# Reading a minibinder interface on an HI0074 family protein

The starting design is a 64-residue helical minibinder. Its target is a bacterial nucleotidyltransferase substrate binding protein of the HI0074 family, possibly a single domain of it. All structures and binding effects here are computed predictions, with no laboratory measurements behind them.

Target sequence: MKSGKLENSLINLRKATDRFAEALQEAQSSIVMDATIQWFEFTYELMWKTLKIFLEDIHGIRAVSPRLVFKEAYALSIIEQEDIFLEMIQSRNLLSHTYNEEQAEQIYKKCPLYLSAINDLYQRISVS

Starting design: NEVAEEIMAKVEERLAGYDPEDTSYFLSFAERFLRRYVKKGNMSAEEVEEMLDEIVDIYIDSIQ

A model of the two together, with the target as the first chain:
Amino acid sequence: MKSGKLENSLINLRKATDRFAEALQEAQSSIVMDATIQWFEFTYELMWKTLKIFLEDIHGIRAVSPRLVFKEAYALSIIEQEDIFLEMIQSRNLLSHTYNEEQAEQIYKKCPLYLSAINDLYQRISVS
Amino acid sequence: NEVAEEIMAKVEERLAGYDPEDTSYFLSFAERFLRRYVKKGNMSAEEVEEMLDEIVDIYIDSIQ
């Protein structure tokens, strides 16, 4: 049974994902890379928290960290490519510290893959 | 940095009515974003504030 909290979280994950996609459509520049990385961090946060709510509300599973959330989702076939989500954890952790332009570009280059994985996840949990 | 402090104060004011358990992530996010703005300065103050306003709107809706 989907709660009002899960439904609301899904709506806002969609909004964040749309903005992340818009940033990725812009020509690469230092400004666009910085904006895109911020949308990635925010979208990532909403994504794993939405998945946490989904696991609790729909499957009765309480997972309290991104790694546990993705592990459980993979075991349930909600996500197909666990390795991409584990990479997102690493990229998100790097963003918690000061990072240089080379590190920013490395994360930025992976953002299209991250967006695709988040969209796939969104589709699976929004119809369940 | 006076601009960054002003933007952060606006974010804090918008979140003041909510449970700290629900808002602590976003306060940390905003602080990191503004620290990067001060250090790098690639985005203008207007661009940073506009983006943070949009993100804060989405975040507040998400915790309702």

The binder lays its second and third helices against a mostly helical surface. Helix 2 brings F29 and F33 to the target's Q38, E41 and F42, and R32, R36 and K40 to acidic residues nearby. Helix 3 covers the target's W39 and F42 with M51, I55, I58 and Y59.

Each mutant is compared with the parent, meaning the best design so far. Edits always refer to the binder.

## 1. I58W

I58, on helix 3, packs against the target's N12, K15, W39 and F42. How does predicted affinity change with I58W?

Result: It falls sharply. The mutant cannot be placed reliably on the target, so its contacts are unknown. Tryptophan is probably too bulky for the space isoleucine fills.

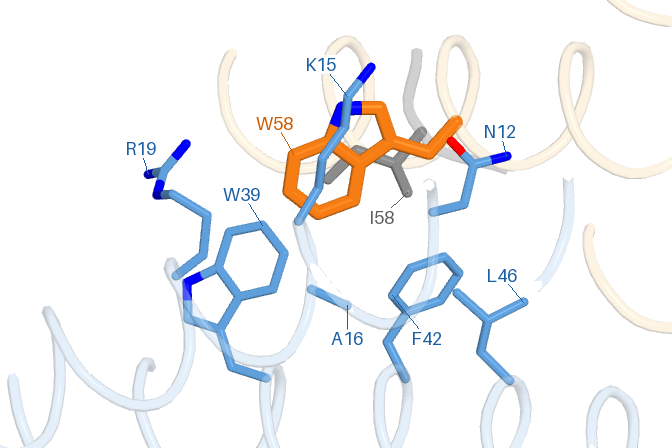
I58W near the target's N12, K15, W39 and F42, with the old side chain gray, the new one orange and target residues blue. Only one of the repeated predictions is pictured each time, with dashes for its possible hydrogen bonds; only those that persist from model to model count as bonds in the text.

## 2. I58A

The same isoleucine, lying against the target's W39 and F42, becomes alanine. Briefly: I58A and predicted binding?

Result: It impairs it severely. Again no trustworthy binding arrangement emerges. A methyl group would leave the aromatic surface poorly covered, which suggests that this site needs a close fit.

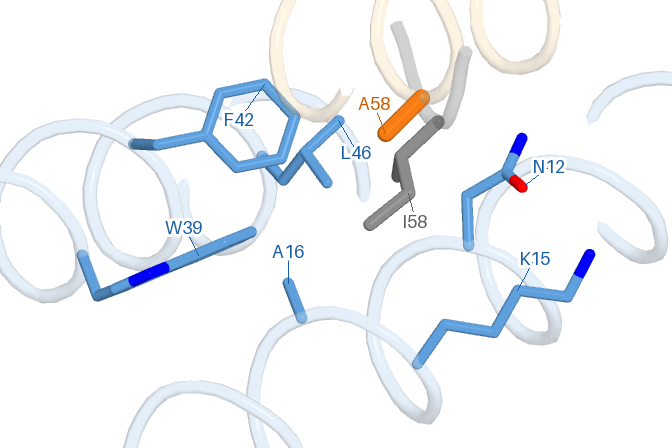
I58A with the target's N12, K15, W39 and F42.

## 3. E54R

E54, on helix 3, packs against the target's R19 and W39 and forms a salt bridge with R19. What is the expected affinity change for E54R?

Result: A large decrease. R54 still touches W39 but brings a positive charge close to R19, so repulsion is a likely cause. Elsewhere, the binder's N42 stops packing on the target's S30, and its D61 loses a backbone hydrogen bond to N8.

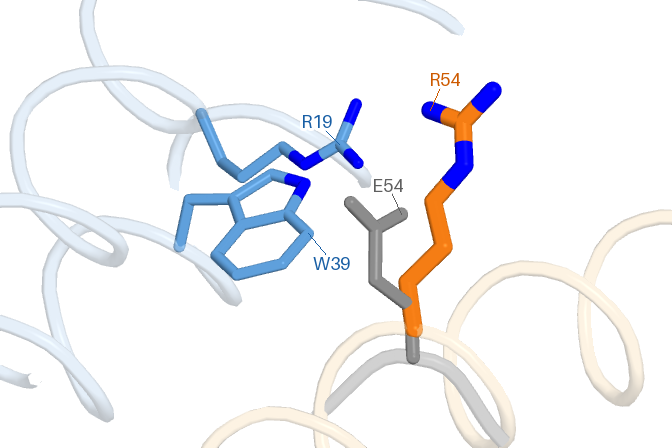
E54R beside the target's R19 and W39.

## 4. K39E/E47K/E54A

The binder's K39 rests on the target's T98, E47 grazes I31, and E54 pairs with R19. True or false: K39E/E47K/E54A is predicted to impair recognition of the target?

Result: True, modelled recognition is impaired. Neither E39 nor K47 keeps a stable contact, and A54 retains only the target's W39. The binder's N42 now hydrogen-bonds to S30 instead of packing on it. Because the edits come together, none can be singled out as the cause.

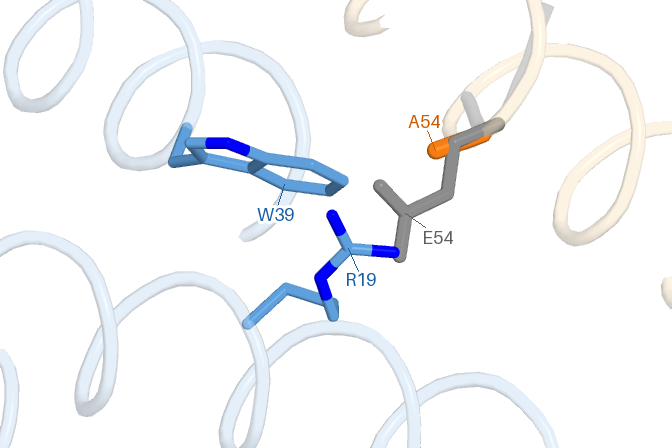
The E54A edit with the target's R19 and W39.

## 5. E54Y

E54 offers a carboxylate to the target's R19 while leaning on W39. How does E54Y look for predicted binding?

Result: Very poor; it deteriorates greatly. Y54 packs on both residues without a salt bridge, and the binder's N42 picks up the target's I31. However, I58 loses the target's K15 and W39, and D61 loses its salt bridge to K15. The large ring may disturb how helix 3 is seated.

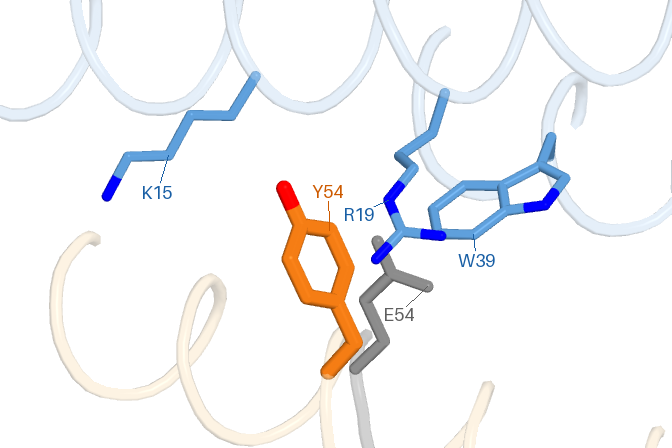
E54Y among the target's K15, R19 and W39.

## 6. F33W/E54K/I58V

F33, on helix 2, touches the target's Q38, while E54 pairs with R19 and I58 covers W39 and F42. Compared with the parent, does F33W/E54K/I58V have improved predicted binding?

Result: No, it declines steeply, and the modelled complex is too uncertain to read. Lysine near R19 and a smaller side chain at 58 both echo earlier losses, but their effects cannot be separated from each other or from F33W.

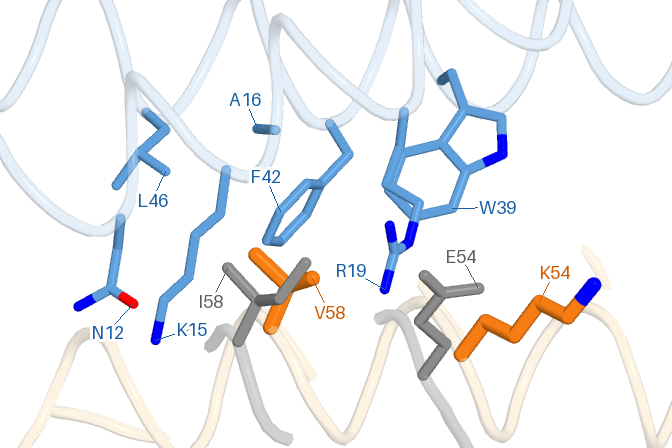
The I58V and E54K edits with the target's N12, K15, R19, W39 and F42.

## 7. R32K

R32, on helix 2, forms a salt bridge with the target's E41 and packs on S96, close to the like-charged R92. How does predicted affinity change with R32K?

Result: It falls markedly. K32 only brushes S96, and the salt bridge is gone. The charge is unchanged, so arginine's longer reach and broad guanidinium group probably matter here.

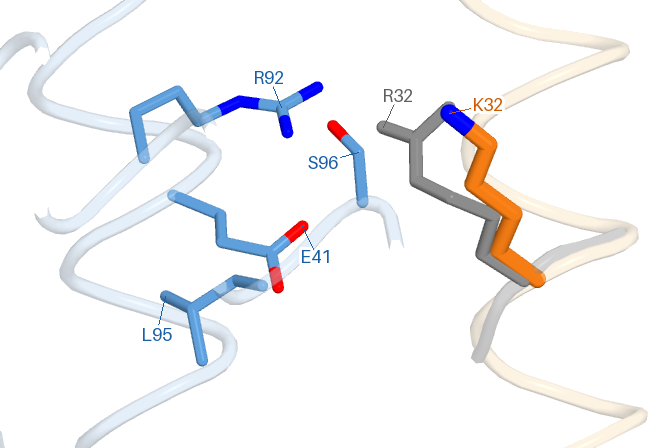
R32K with the target's E41, R92, L95 and S96.

## 8. N42T

N42, in the loop between helices 2 and 3, packs on the target's S30 and hydrogen-bonds to D34. Briefly: N42T and predicted binding?

Result: No real effect, and the parent stays. T42 gives up the hydrogen bond and packs on S30 and I31. Either the new packing compensates, or this peripheral bond contributes little.

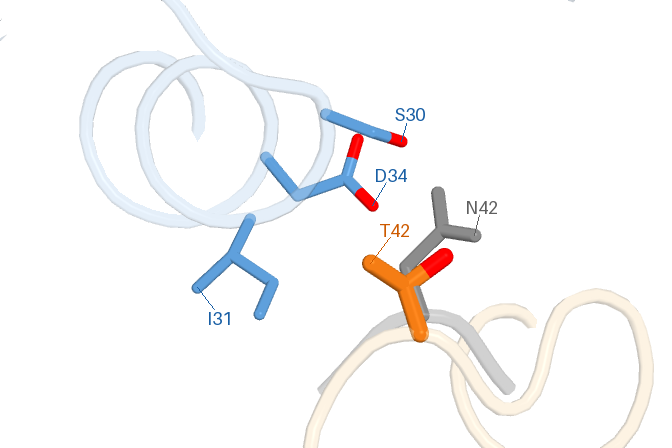
N42T beside the target's S30, I31 and D34.

## 9. Y25W

Y25, on helix 2, packs against the target's E45. What is the expected affinity change for Y25W?

Result: An increase, and this mutant becomes the parent. W25 keeps the packing on E45, adds a hydrogen bond to it and reaches the target's F42. The indole plausibly suits this mixed surface, offering an NH to the carboxylate and a wider nonpolar face to the aromatic ring.

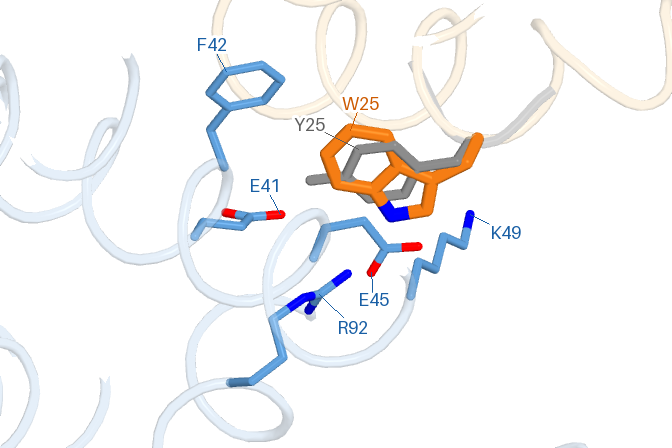
Y25W with the target's E41, F42, E45 and K49.

## 10. Y59I

Y59, on helix 3, packs against the target's F42. True or false: Y59I is predicted to impair recognition of the target?

Result: True, and the predicted loss is large. I59 still touches F42, but other contacts shift. The binder's W25 loses its hydrogen bond to E45 and meets K49, M43 gains D34, R36 stops packing on Q38, and M51 leaves A35. The aromatic ring may help seat the binder in a way isoleucine cannot, though the contacts do not settle this.

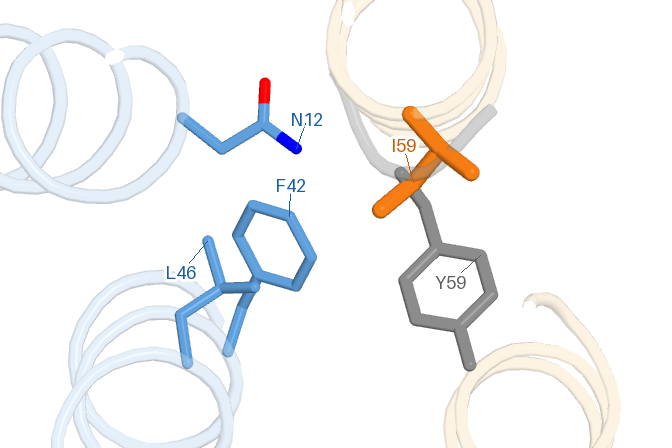
Y59I near the target's N12, F42 and L46.

## 11. F29L

F29, on helix 2, lies against the target's E41 and F42. How does F29L look for predicted binding?

Result: Unremarkable, with little change, so it is not kept. L29 touches the same residues, suggesting that an aliphatic side chain can serve here. W25 again trades its hydrogen bond to E45 for packing on K49, and R36 stops packing on Q38, so these shifts alone are unlikely to explain the Y59I result.

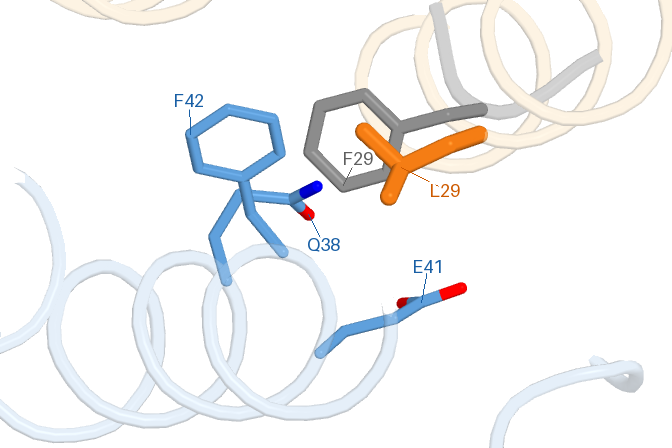
F29L with the target's Q38, E41 and F42.

## 12. N42S

The binder's loop residue N42 touches the target's S30 and hydrogen-bonds to D34. Compared with the parent, does N42S have improved predicted binding?

Result: No, it is on a par, and the parent stays. S42 preserves both interactions. The binder's R36 swings from the target's Q38 and E41 to D34 and Y99, and K40 gains a hydrogen bond to S30. Position 42 appears to accept various small polar side chains.

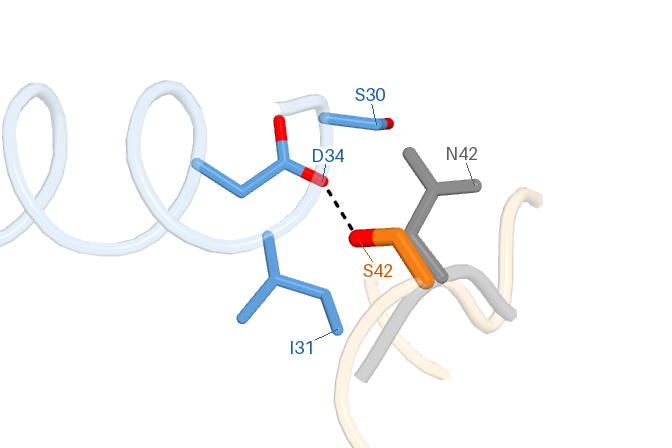
N42S beside the target's S30, I31 and D34.

## 13. E54T

E54 bridges to the target's R19 and packs on W39. How does predicted affinity change with E54T?

Result: It holds steady, and the edit is not kept. T54 retains W39 but loses R19, so the salt bridge seems dispensable. The losses with arginine and tyrosine are therefore better explained by positive charge or bulk than by the missing carboxylate.

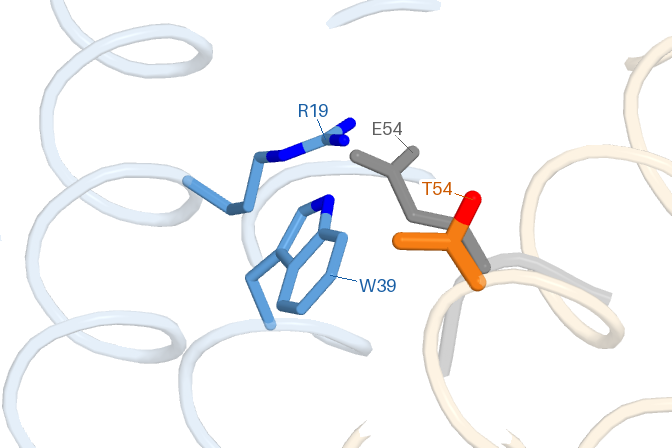
E54T with the target's R19 and W39.

## 14. D61S

D61, near the end of helix 3, makes a backbone hydrogen bond to the target's N8 and a salt bridge with K15. Briefly: D61S and predicted binding?

Result: Essentially no effect, so the parent stays. S61 keeps the backbone bond and replaces the salt bridge with a hydrogen bond to N12. At this edge of the interface, one polar contact seems about as useful as another.

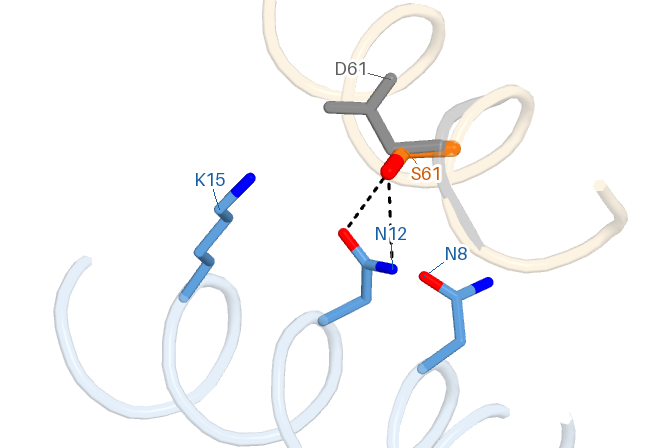
D61S near the target's N8, N12 and K15.

## 15. I55Q

I55, on helix 3, packs against the target's W39 and F42. What is the expected affinity change for I55Q?

Result: An increase, and the new parent carries Y25W/I55Q. Q55 packs on the same rings. The binder's Y59 gains the target's L46, while R36 stops packing on Q38 and D61 loses its bridge to K15. These contacts do not clearly explain the gain, though a flexible glutamine may let the helix settle more closely.

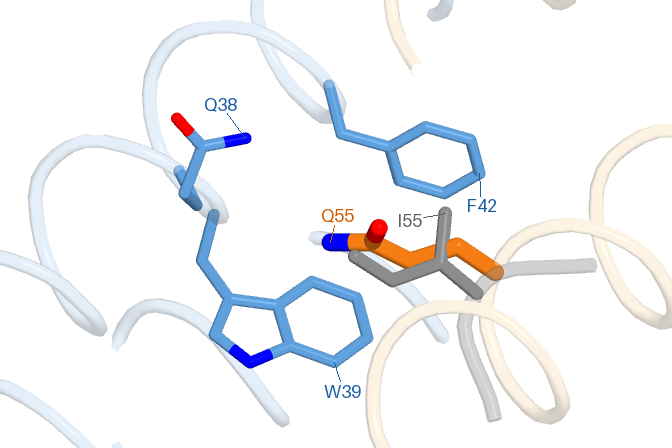
I55Q with the target's Q38, W39 and F42.

## 16. I58E

I58 sits among the target's N12, K15, W39 and F42. True or false: I58E is predicted to impair recognition of the target?

Result: True, modelled recognition weakens. E58 keeps N12, K15 and F42 but loses W39, and forms no salt bridge with K15. Contacts along helix 2 also rearrange, with W25 losing its hydrogen bond to E45. A carboxylate is probably a poor substitute for snug nonpolar packing against the target's rings.

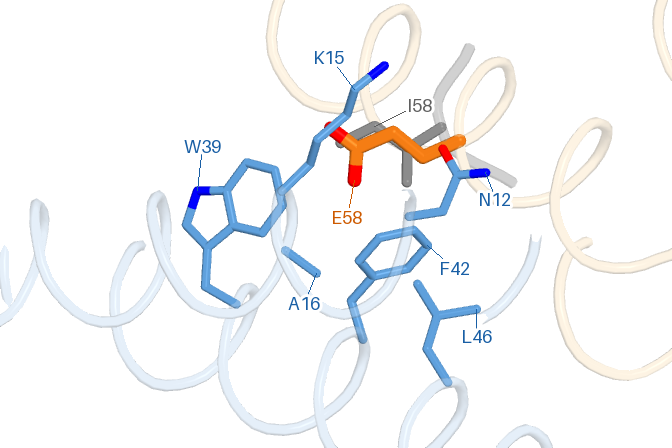
I58E among the target's N12, K15, W39 and F42.

## 17. K40R/M51I/S62F

K40, on helix 2, forms salt bridges with the target's D34 and E101. On helix 3, M51 packs on A35, Q38 and W39, and S62 touches N12. How does K40R/M51I/S62F look for predicted binding?

Result: Promising; it improves, and all three edits are carried forward. R40 keeps both salt bridges, packs on D34 and Y99, and hydrogen-bonds to the backbone of the target's Y99 and N100. I51 retains A35 and W39, while F62 spreads over S9, N12, L46 and K49. The extra hydrogen bonds and wider packing are both plausible contributors, but no mutant isolates them.

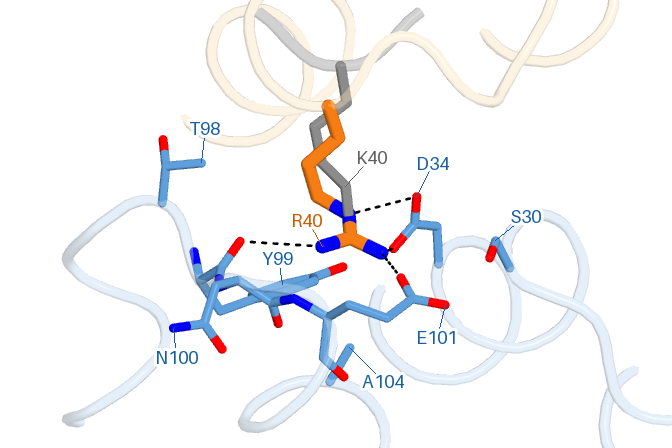
The K40R edit with the target's D34, Y99, N100 and E101.

## What this target wants from a binder

The best design carries Y25W/K40R/M51I/I55Q/S62F. It is predicted to bind far better than the starting design, with a confidently modelled interface.

Final design: NEVAEEIMAKVEERLAGYDPEDTSWFLSFAERFLRRYVKRGNMSAEEVEEILDEQVDIYIDFIQ

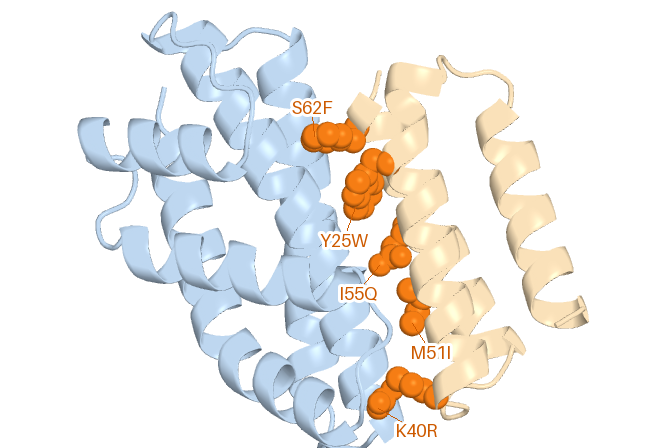
The final complex, with the target pale blue, the binder pale orange and side chains that differ from the start as orange spheres.

The predictions favor close packing around the target's W39 and F42, with isoleucine at binder position 58, tyrosine at 59 and glutamine at 55. In the final model, Q55 also hydrogen-bonds to the target's Q38, and Y59 to K49. Tryptophan at 25 suits the border between the target's F42 and E45, and position 29 accepts phenylalanine or leucine.

On the polar side, they favor arginine at 32, facing the target's E41. The binder's R36 also engages E41, though it is never varied. R40, I51 and F62 are supported only as a set. Positions 42 and 61 tolerate small polar replacements, and 54 accepts glutamate or threonine.

The predictions argue against a much larger, much smaller or acidic residue at 58, positive charge or a bulky ring at 54, lysine at 32 and isoleucine at 59.